# Side-chain swaps in a minibinder for a pyridoxamine 5'-phosphate oxidase family protein

The target is a pyridoxamine 5'-phosphate oxidase family protein from Candidatus Saccharibacteria.

Target sequence: MISSMNHSTQALLYNNAYANLATVSPDGQPWNTPVFFAYADGAVYWWSPIAAQHSQNIEHNHRIFMTIYDSTAPEGHGVGLYCRGVAHQVVDSELTEAIAIYNSKAQQFQLTPSDCMGVAPTRLYTMPITEAWTNSEDSIDGYYIDIRKKIYLRD

Starting binder: MTEREAKLETLRYILRKEVKKNNGDMEAFEELAKQSGKMSLDEVFAEVEKIAGKEFSEDLRDLLYIMFS

A model of the two together, with the target as the first chain:
């Protein structure tokens, strides 16, 4: 059963600055790095150097996973958003909209199209989210079971 | 070009934009950039702040660390 997004997971998408991005190198080595991200309409966006390990990994394996988690939450009160999808560079024809999404959240560095194309050493990346989960608990015969509950982020 | 060299060029690209934004001394920045490969990130940030005439916020410093450490 797919549950609608609650206020805590909405806050993670819109207020959390960083998502932890999991990528895999061509030889199967996992790589995990935080990226500053923006979210809109079922997709996440981030700006990164082309030469970054996660950017290079994505060019070889576009299937990635993303965890958004507030590590400042008190012990026992943690809520995370766990997402997967297929990542790619935002193509030139889609940059105007994607930059507007990124810039709506970014406060340190506002992007222009030239930062995301051509000779620039950086690109804007996106991951449309295909599946997402959040923390949940269930009880079986009086024992709590920590589970991840599937959620739907659009609508 | 090596991965390290490519990262340095990307860092220089970002820092160059920051110096320009704050009307900093671009000639001094380009001279610093020649030596940046032998410096720690903290050393580079300190020199760029002097050149730009503005201290980086902690958030900007953290972002750059995440990108380039």
């Amino acid at each position: 059963m797919i549950s609608s997004m609650n206020h805590s997971t909405q806050a993670l998408l819109y207020n959390n600055a960083y998502a932890n991005l999991a990528t895999v190198s061509p030889d199967g080595q996992p790589w995990n790095t935080p990226v500053f991200f923006a979210y809109a309409d079922g997709a996440v966006y981030w700006w990164s150097p082309i030469a970054a390990q996660h950017s290079q990994n994505i060019e070889h394996n576009h299937r990635i996973f993303m965890t958004i988690y507030d590590s400042t939450a008190p012990e026992g009160h943690g809520v995370g958003l766990y997402c997967r999808g297929v990542a790619h560079q935002v193509v030139d024809s889609e940059l105007t909209e994607a930059i507007a999404i990124y810039n709506s959240k970014a406060q340190q560095f506002q992007l222009t199209p030239s930062d995301c194309m051509g000779v620039a050493p950086t690109r804007l990346y996106t991951m449309p989210i295909t599946e997402a989960w959040t923390n949940s608990e269930d009880s079986i015969d009086g024992y709590y079971i920590d589970i991840r509950k599937k959620i739907y982020l659009r609508d | 070009m090596t991965e390290r060299e490519a990262k340095l060029e990307t860092l220089r690209y970002i820092l160059r934009k920051e110096v320009k934004k704050n009307n900093g001394d671009m000639e001094a920045f380009e001279e610093l950039a020649k030596q940046s490969g032998k410096m720690s990130l903290d050393e580079v940030f300190a020199e760029v702040e002097k050149i730009a005439g503005k201290e980086f916020s902690e958030d900007l410093r953290d972002l750059l660390y995440i990108m380039f450490s």

Every structure and binding effect described here is computed, not measured.

## Arg13

The first mutant puts arginine in place of Tyr13, a residue in the binder's first helix that hydrogen-bonds to target Asp115 and rests on target Ala120 and Pro121. It is predicted to be a poorer binder than the reference, initially the starting design. No reliable pose emerges. Arginine could pair with aspartate, but probably cannot replace a ring against the proline.

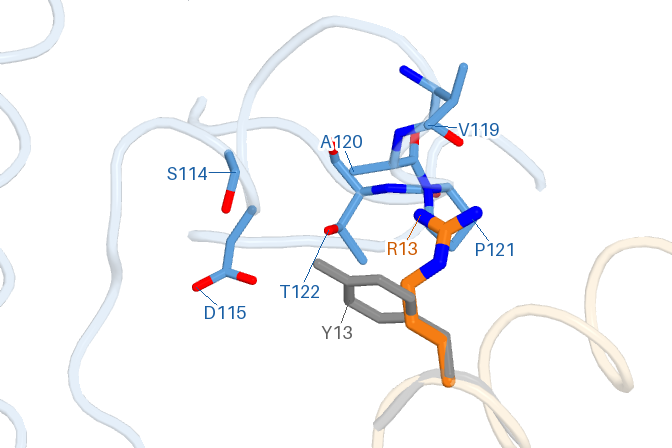
Arginine (orange) in place of Tyr13 (gray), laid onto the reference pose beside target Asp115, Ala120 and Pro121 (blue). In every panel, a dashed line is a polar contact in that particular model; the discussion ignores those that don't recur across predictions.

## Leu6, Ala17 and Trp66

Leucine goes in place of Ala6, which grazes target Ala51; alanine in place of Lys17, which touches target Phe109 and salt-bridges to Asp115; and tryptophan in place of Ile66, which lies on target Tyr18 and Pro34 from the fourth helix. Together they lower predicted affinity, and the pose becomes uncertain. The lost charge or the added bulk could be responsible.

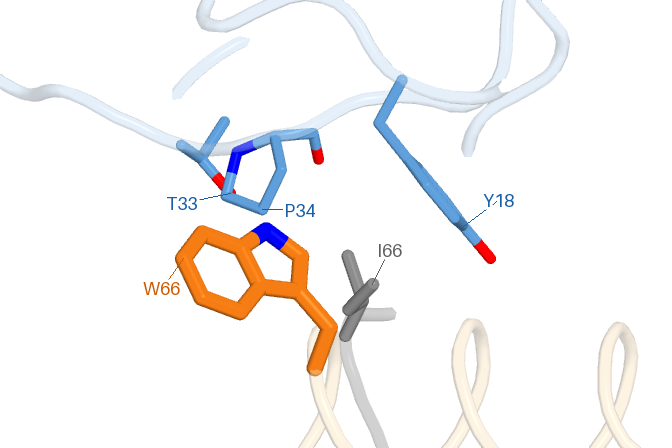
Tryptophan in place of Ile66, laid onto the reference pose near target Tyr18, Thr33 and Pro34.

## Leu13

Leucine in place of Tyr13 removes the ring and hydroxyl that meet target Pro121 and Asp115. According to the prediction, the binder holds the target less well. It has no dependable pose, suggesting that hydrophobicity alone is insufficient here.

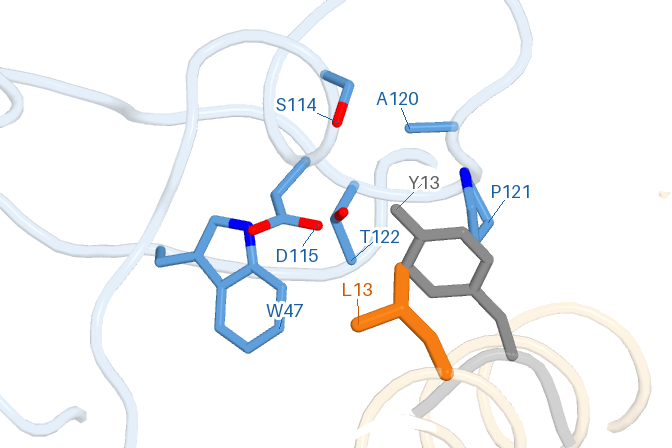
Leucine in place of Tyr13, near target Asp115, Ala120 and Pro121.

## Tyr56

Tyrosine in place of Phe56 alters a fourth-helix residue with no lasting target contact. The swap leaves predicted potency about the same and is not kept. Although contacts shuffle elsewhere, the tyrosine also stays clear of the target, so its hydroxyl presumably has little to offer.

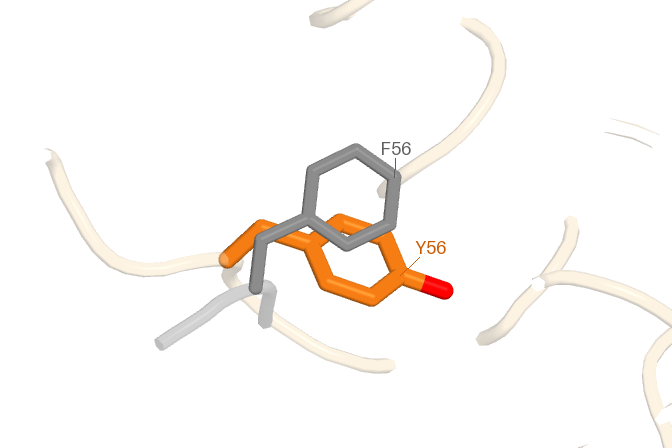
Tyrosine in place of Phe56, with no target residue close enough to draw.

## Arg67

Arginine in place of Met67 changes a fourth-helix side chain lying against target Trp47. In the model, this seems to hurt. No trustworthy pose results, perhaps because a charge suits this nonpolar contact poorly.

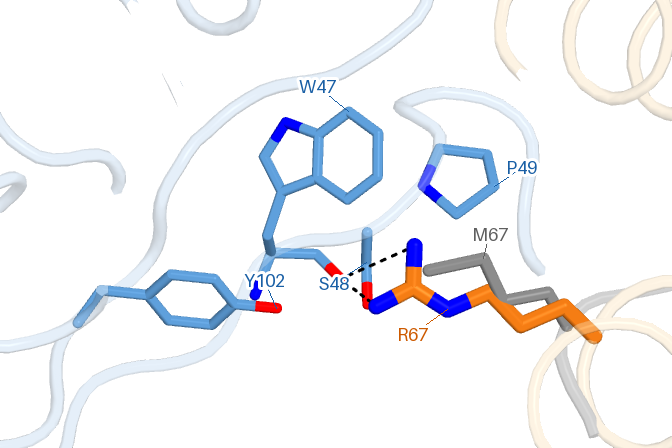
Arginine in place of Met67, near target Trp47, Ser48 and Pro49.

## Glu59

Glutamate in place of Asp59 lengthens a fourth-helix side chain that touches target Gln108. The mutant is predicted to be a greatly improved binder and becomes the reference. Glu59 lies along target Ala106, Gln107 and Gln108 and hydrogen-bonds to the backbone from Gln107 through Phe109, while binder Leu63 now meets target Phe109. The extra methylene probably brings the carboxylate within reach of the backbone amides.

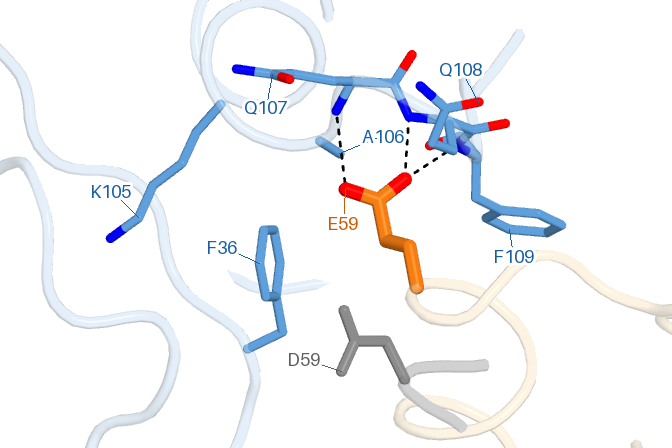
Glutamate in place of Asp59, beside target Ala106, Gln107, Gln108 and Phe109.

## Arg13 with Glu59 present

The new reference receives arginine in place of Tyr13, which still engages target Asp115, Ala120 and Pro121. Predicted affinity falls sharply, again without a credible pose. Glu59 apparently cannot compensate for losing the tyrosine.

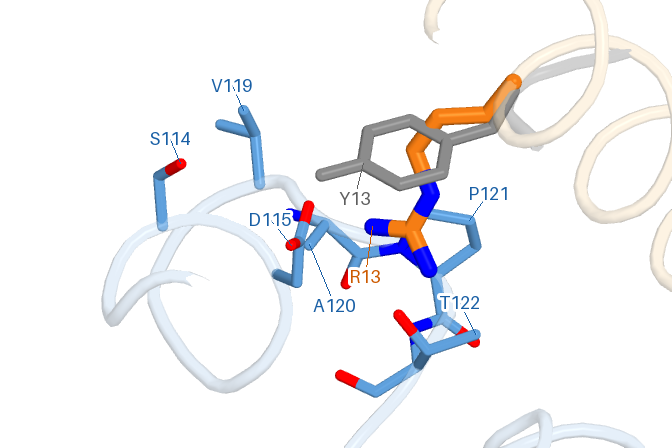
Arginine in place of Tyr13, laid onto the reference pose near target Asp115, Ala120 and Pro121.

## Phe7, Trp13 and Ala59

This mutant has phenylalanine in place of Lys7, which makes no steady contact; tryptophan in place of Tyr13, at target Asp115 and Pro121; and alanine in place of Glu59, the partner of the target backbone around Gln108. The prediction has it holding the target far better, and it becomes the reference with all three swaps.

The pose shifts. Trp13 keeps the hydrogen bond to target Asp115 and covers Asp115, Val119, Ala120 and Pro121. Binder Ala59 and Phe56 settle on target Phe109, Glu9 reaches target Pro121, and Phe68 reaches target Ala52. Binder Thr10 loses its contacts, and Phe7 makes no steady ones. A broader ring that still donates a hydrogen bond is a plausible advantage, as is a small residue letting the helix approach target Phe109, but no swap can be credited individually.

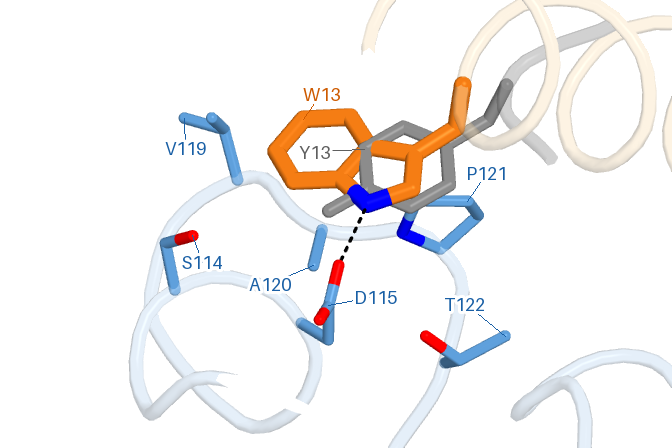
Tryptophan in place of Tyr13, near target Asp115, Val119, Ala120 and Pro121.

## Tyr17, Val59 and Met63

Tyrosine goes in place of Lys17, which now bonds to the target's Gln110 backbone as well as Asp115. Valine in place of Ala59 and methionine in place of Leu63 alter residues on target Phe109. The swaps render the binder far less potent in the prediction. Tyr17 meets target Phe109 without lysine's polar bonds, Val59 moves to target Gln108, and Met63 only brushes target Trp47. With binder Phe56 also leaving target Phe109, both lost bonds and disturbed packing may contribute.

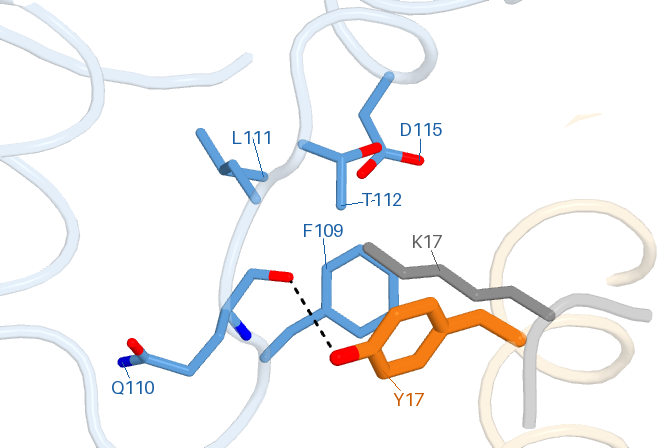
Tyrosine in place of Lys17, near target Phe109, Gln110 and Asp115.

## Tyr68

Tyrosine in place of Phe68 adds a hydroxyl to the ring on target Pro49 and Ala52. The change seems to do little to predicted binding and is not kept. The contacts persist, suggesting that the shared ring does the work.

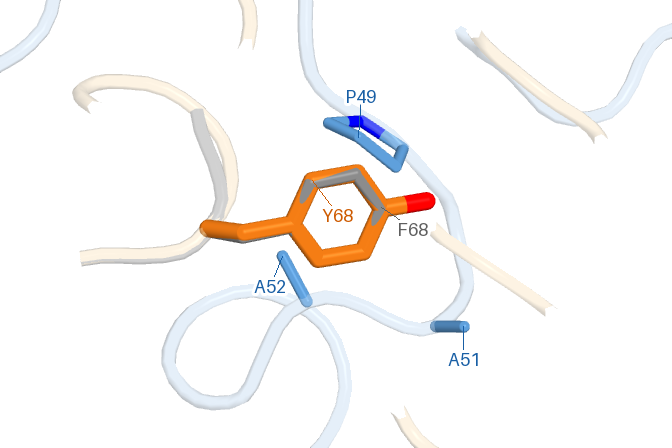
Tyrosine in place of Phe68, near target Pro49, Ala51 and Ala52.

## Phe6, Asp67 and Gln68

Here phenylalanine is in place of Ala6, near target Ala51; aspartate in place of Met67, on target Trp47 and Pro49; and glutamine in place of Phe68, on target Pro49 and Ala52. The mutant is modelled as a badly compromised binder. Phe6 rests on target Ala51, and Asp67 hydrogen-bonds to target Trp31, Thr33, Gln53 and His54, but Gln68 finds no stable partner. Binder Trp13 and Lys17 lose their hydrogen bonds to target Asp115 and Gln110, respectively. The new polar contacts apparently cannot repay these losses and the missing nonpolar packing.

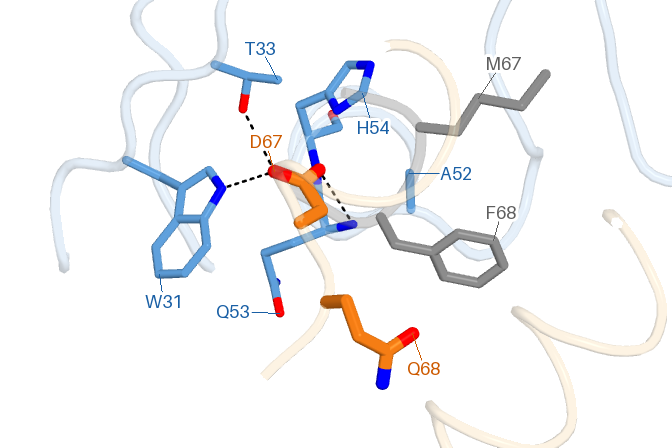
Aspartate in place of Met67 and glutamine in place of Phe68, with the old binder laid onto the new pose near target Trp31, Thr33, Gln53 and His54.

## Val9

The first helix takes valine in place of Glu9, which leans on target Pro121. Predicted affinity holds, and the reference stays. Valine makes the same contact, so the charge is probably dispensable.

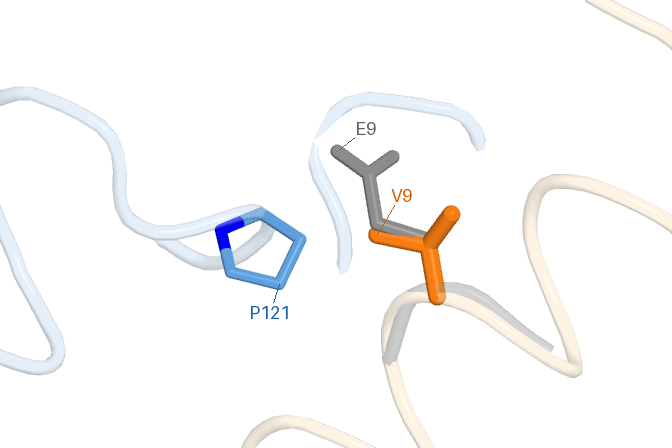
Valine in place of Glu9, beside target Pro121.

## Thr14

Threonine in place of Ile14 shrinks a first-helix residue touching target Trp47 and Phe109. According to the prediction, the binder is about equally good at holding the target, and the swap is not kept. Thr14 retains only target Phe109, but binder Leu63 picks up target Trp47, which may compensate.

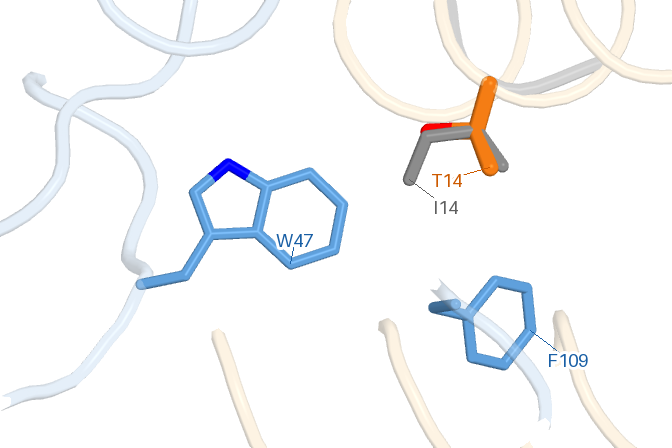
Threonine in place of Ile14, near target Trp47 and Phe109.

## Ile56, Met59 and Ile68

Isoleucine in place of Phe56 and methionine in place of Ala59 change residues on target Phe109, while isoleucine in place of Phe68 changes one on target Pro49 and Ala52. They render the binder much less potent in the model. Ile56 loses contact, Met59 spans target Gln108 and Phe109, and Ile68 keeps only target Pro49. Binder Lys17 also loses its bond to target Gln110. The missing rings or the bulkier methionine may unsettle the helix.

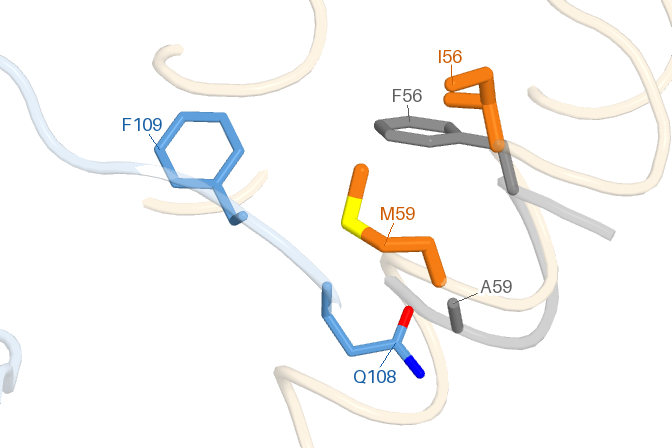
Methionine in place of Ala59 and isoleucine in place of Phe56, near target Gln108 and Phe109.

## Tyr14, Asn17 and Phe63

This mutant carries tyrosine in place of Ile14, on target Trp47 and Phe109; asparagine in place of Lys17, bonded to target Gln110 and Asp115; and phenylalanine in place of Leu63, on target Phe109. The combination seems to hurt predicted binding severely. Both new rings contact target Trp47 and Phe109, while Asn17 scarcely reaches target Asp115. The lost salt bridge is a likely cost, though crowding is also possible.

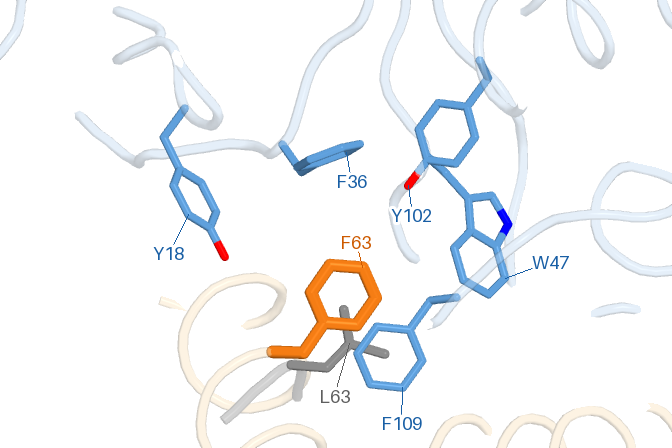
Phenylalanine in place of Leu63, near target Phe36, Trp47 and Phe109.

## Val6, Leu17 and Leu66

Valine goes in place of Ala6, near target Ala51; leucine in place of Lys17, paired with target Asp115; and leucine in place of Ile66, on target Tyr18 and Pro34. The mutant is predicted to be a much weaker binder. Val6 contacts target Ala51 and Leu66 keeps isoleucine's partners, but Leu17 only skims target Asp115. Losing lysine's bonds is the likeliest cause, though it is not isolated.

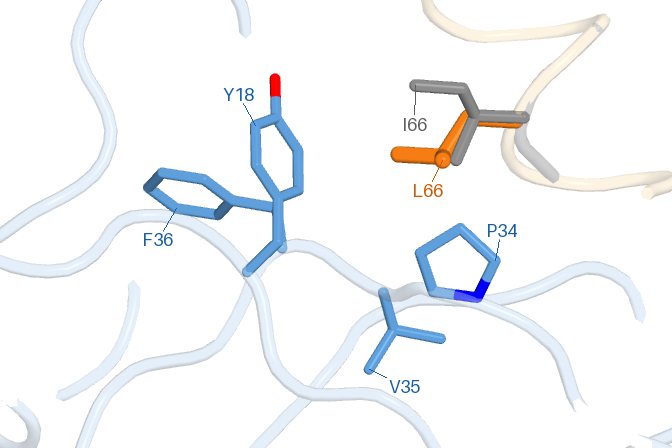
Leucine in place of Ile66, near target Tyr18, Pro34 and Phe36.

## Phe13, Leu56 and Phe63

Phenylalanine in place of Trp13 removes a hydrogen-bond donor to target Asp115, while leucine in place of Phe56 and phenylalanine in place of Leu63 alter residues on target Phe109. With these in the binder, predicted affinity drops steeply. Phe13 keeps most of its packing but loses the hydrogen bond. Leu56 disengages, Phe63 turns to target Trp47, and binder Ala59 leaves target Phe109. Either disrupted patch could explain the decline.

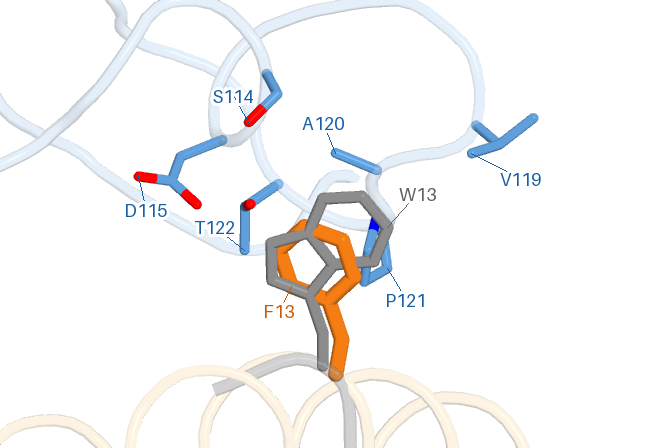
Phenylalanine in place of Trp13, near target Asp115, Ala120 and Pro121.

## What the target asks of a binder

The best design carries Phe7, Trp13 and Ala59. It has a confidently modelled interface and is predicted to bind far better than the starting design.

Final binder: MTEREAFLETLRWILRKEVKKNNGDMEAFEELAKQSGKMSLDEVFAEVEKIAGKEFSEALRDLLYIMFS

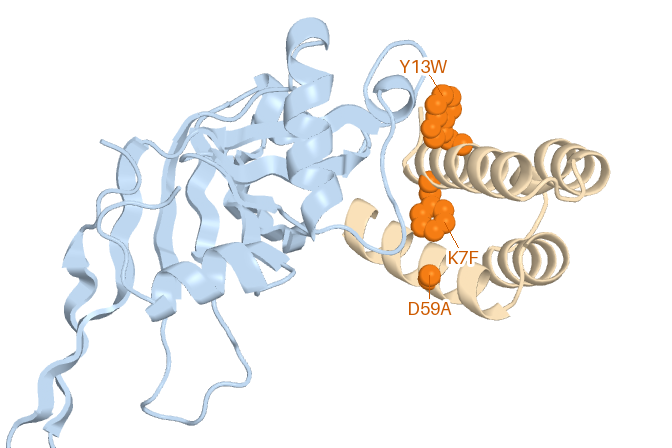
The final complex, with the target pale blue, the binder pale orange and side chains that differ from the start as orange spheres.

On the binder's first helix, the predictions favor an aromatic hydrogen-bond donor at position 13, covering target Ala120 and Pro121 while bonding to Asp115. They also favor Lys17, paired with target Asp115 and the Gln110 backbone. Every mutant lacking that lysine fares worse, although each carries other swaps.

On the fourth helix, they favor nonpolar packing: binder Phe56, Ala59 and Leu63 around target Phe109, Ile66 on target Tyr18 and Pro34, Met67 on target Trp47 and Pro49, and a phenylalanine or tyrosine at 68 on target Pro49 and Ala52. In the earlier pose, glutamate at 59 offers another route through the target backbone. Binder positions 9 and 14 tolerate valine and threonine, respectively.

The predictions argue against arginine or leucine at binder position 13 and a charge at 67. Less certainly, because the evidence comes from combined swaps, they disfavor larger hydrophobic residues at 59 or 63 and removing the rings at 56 or 68.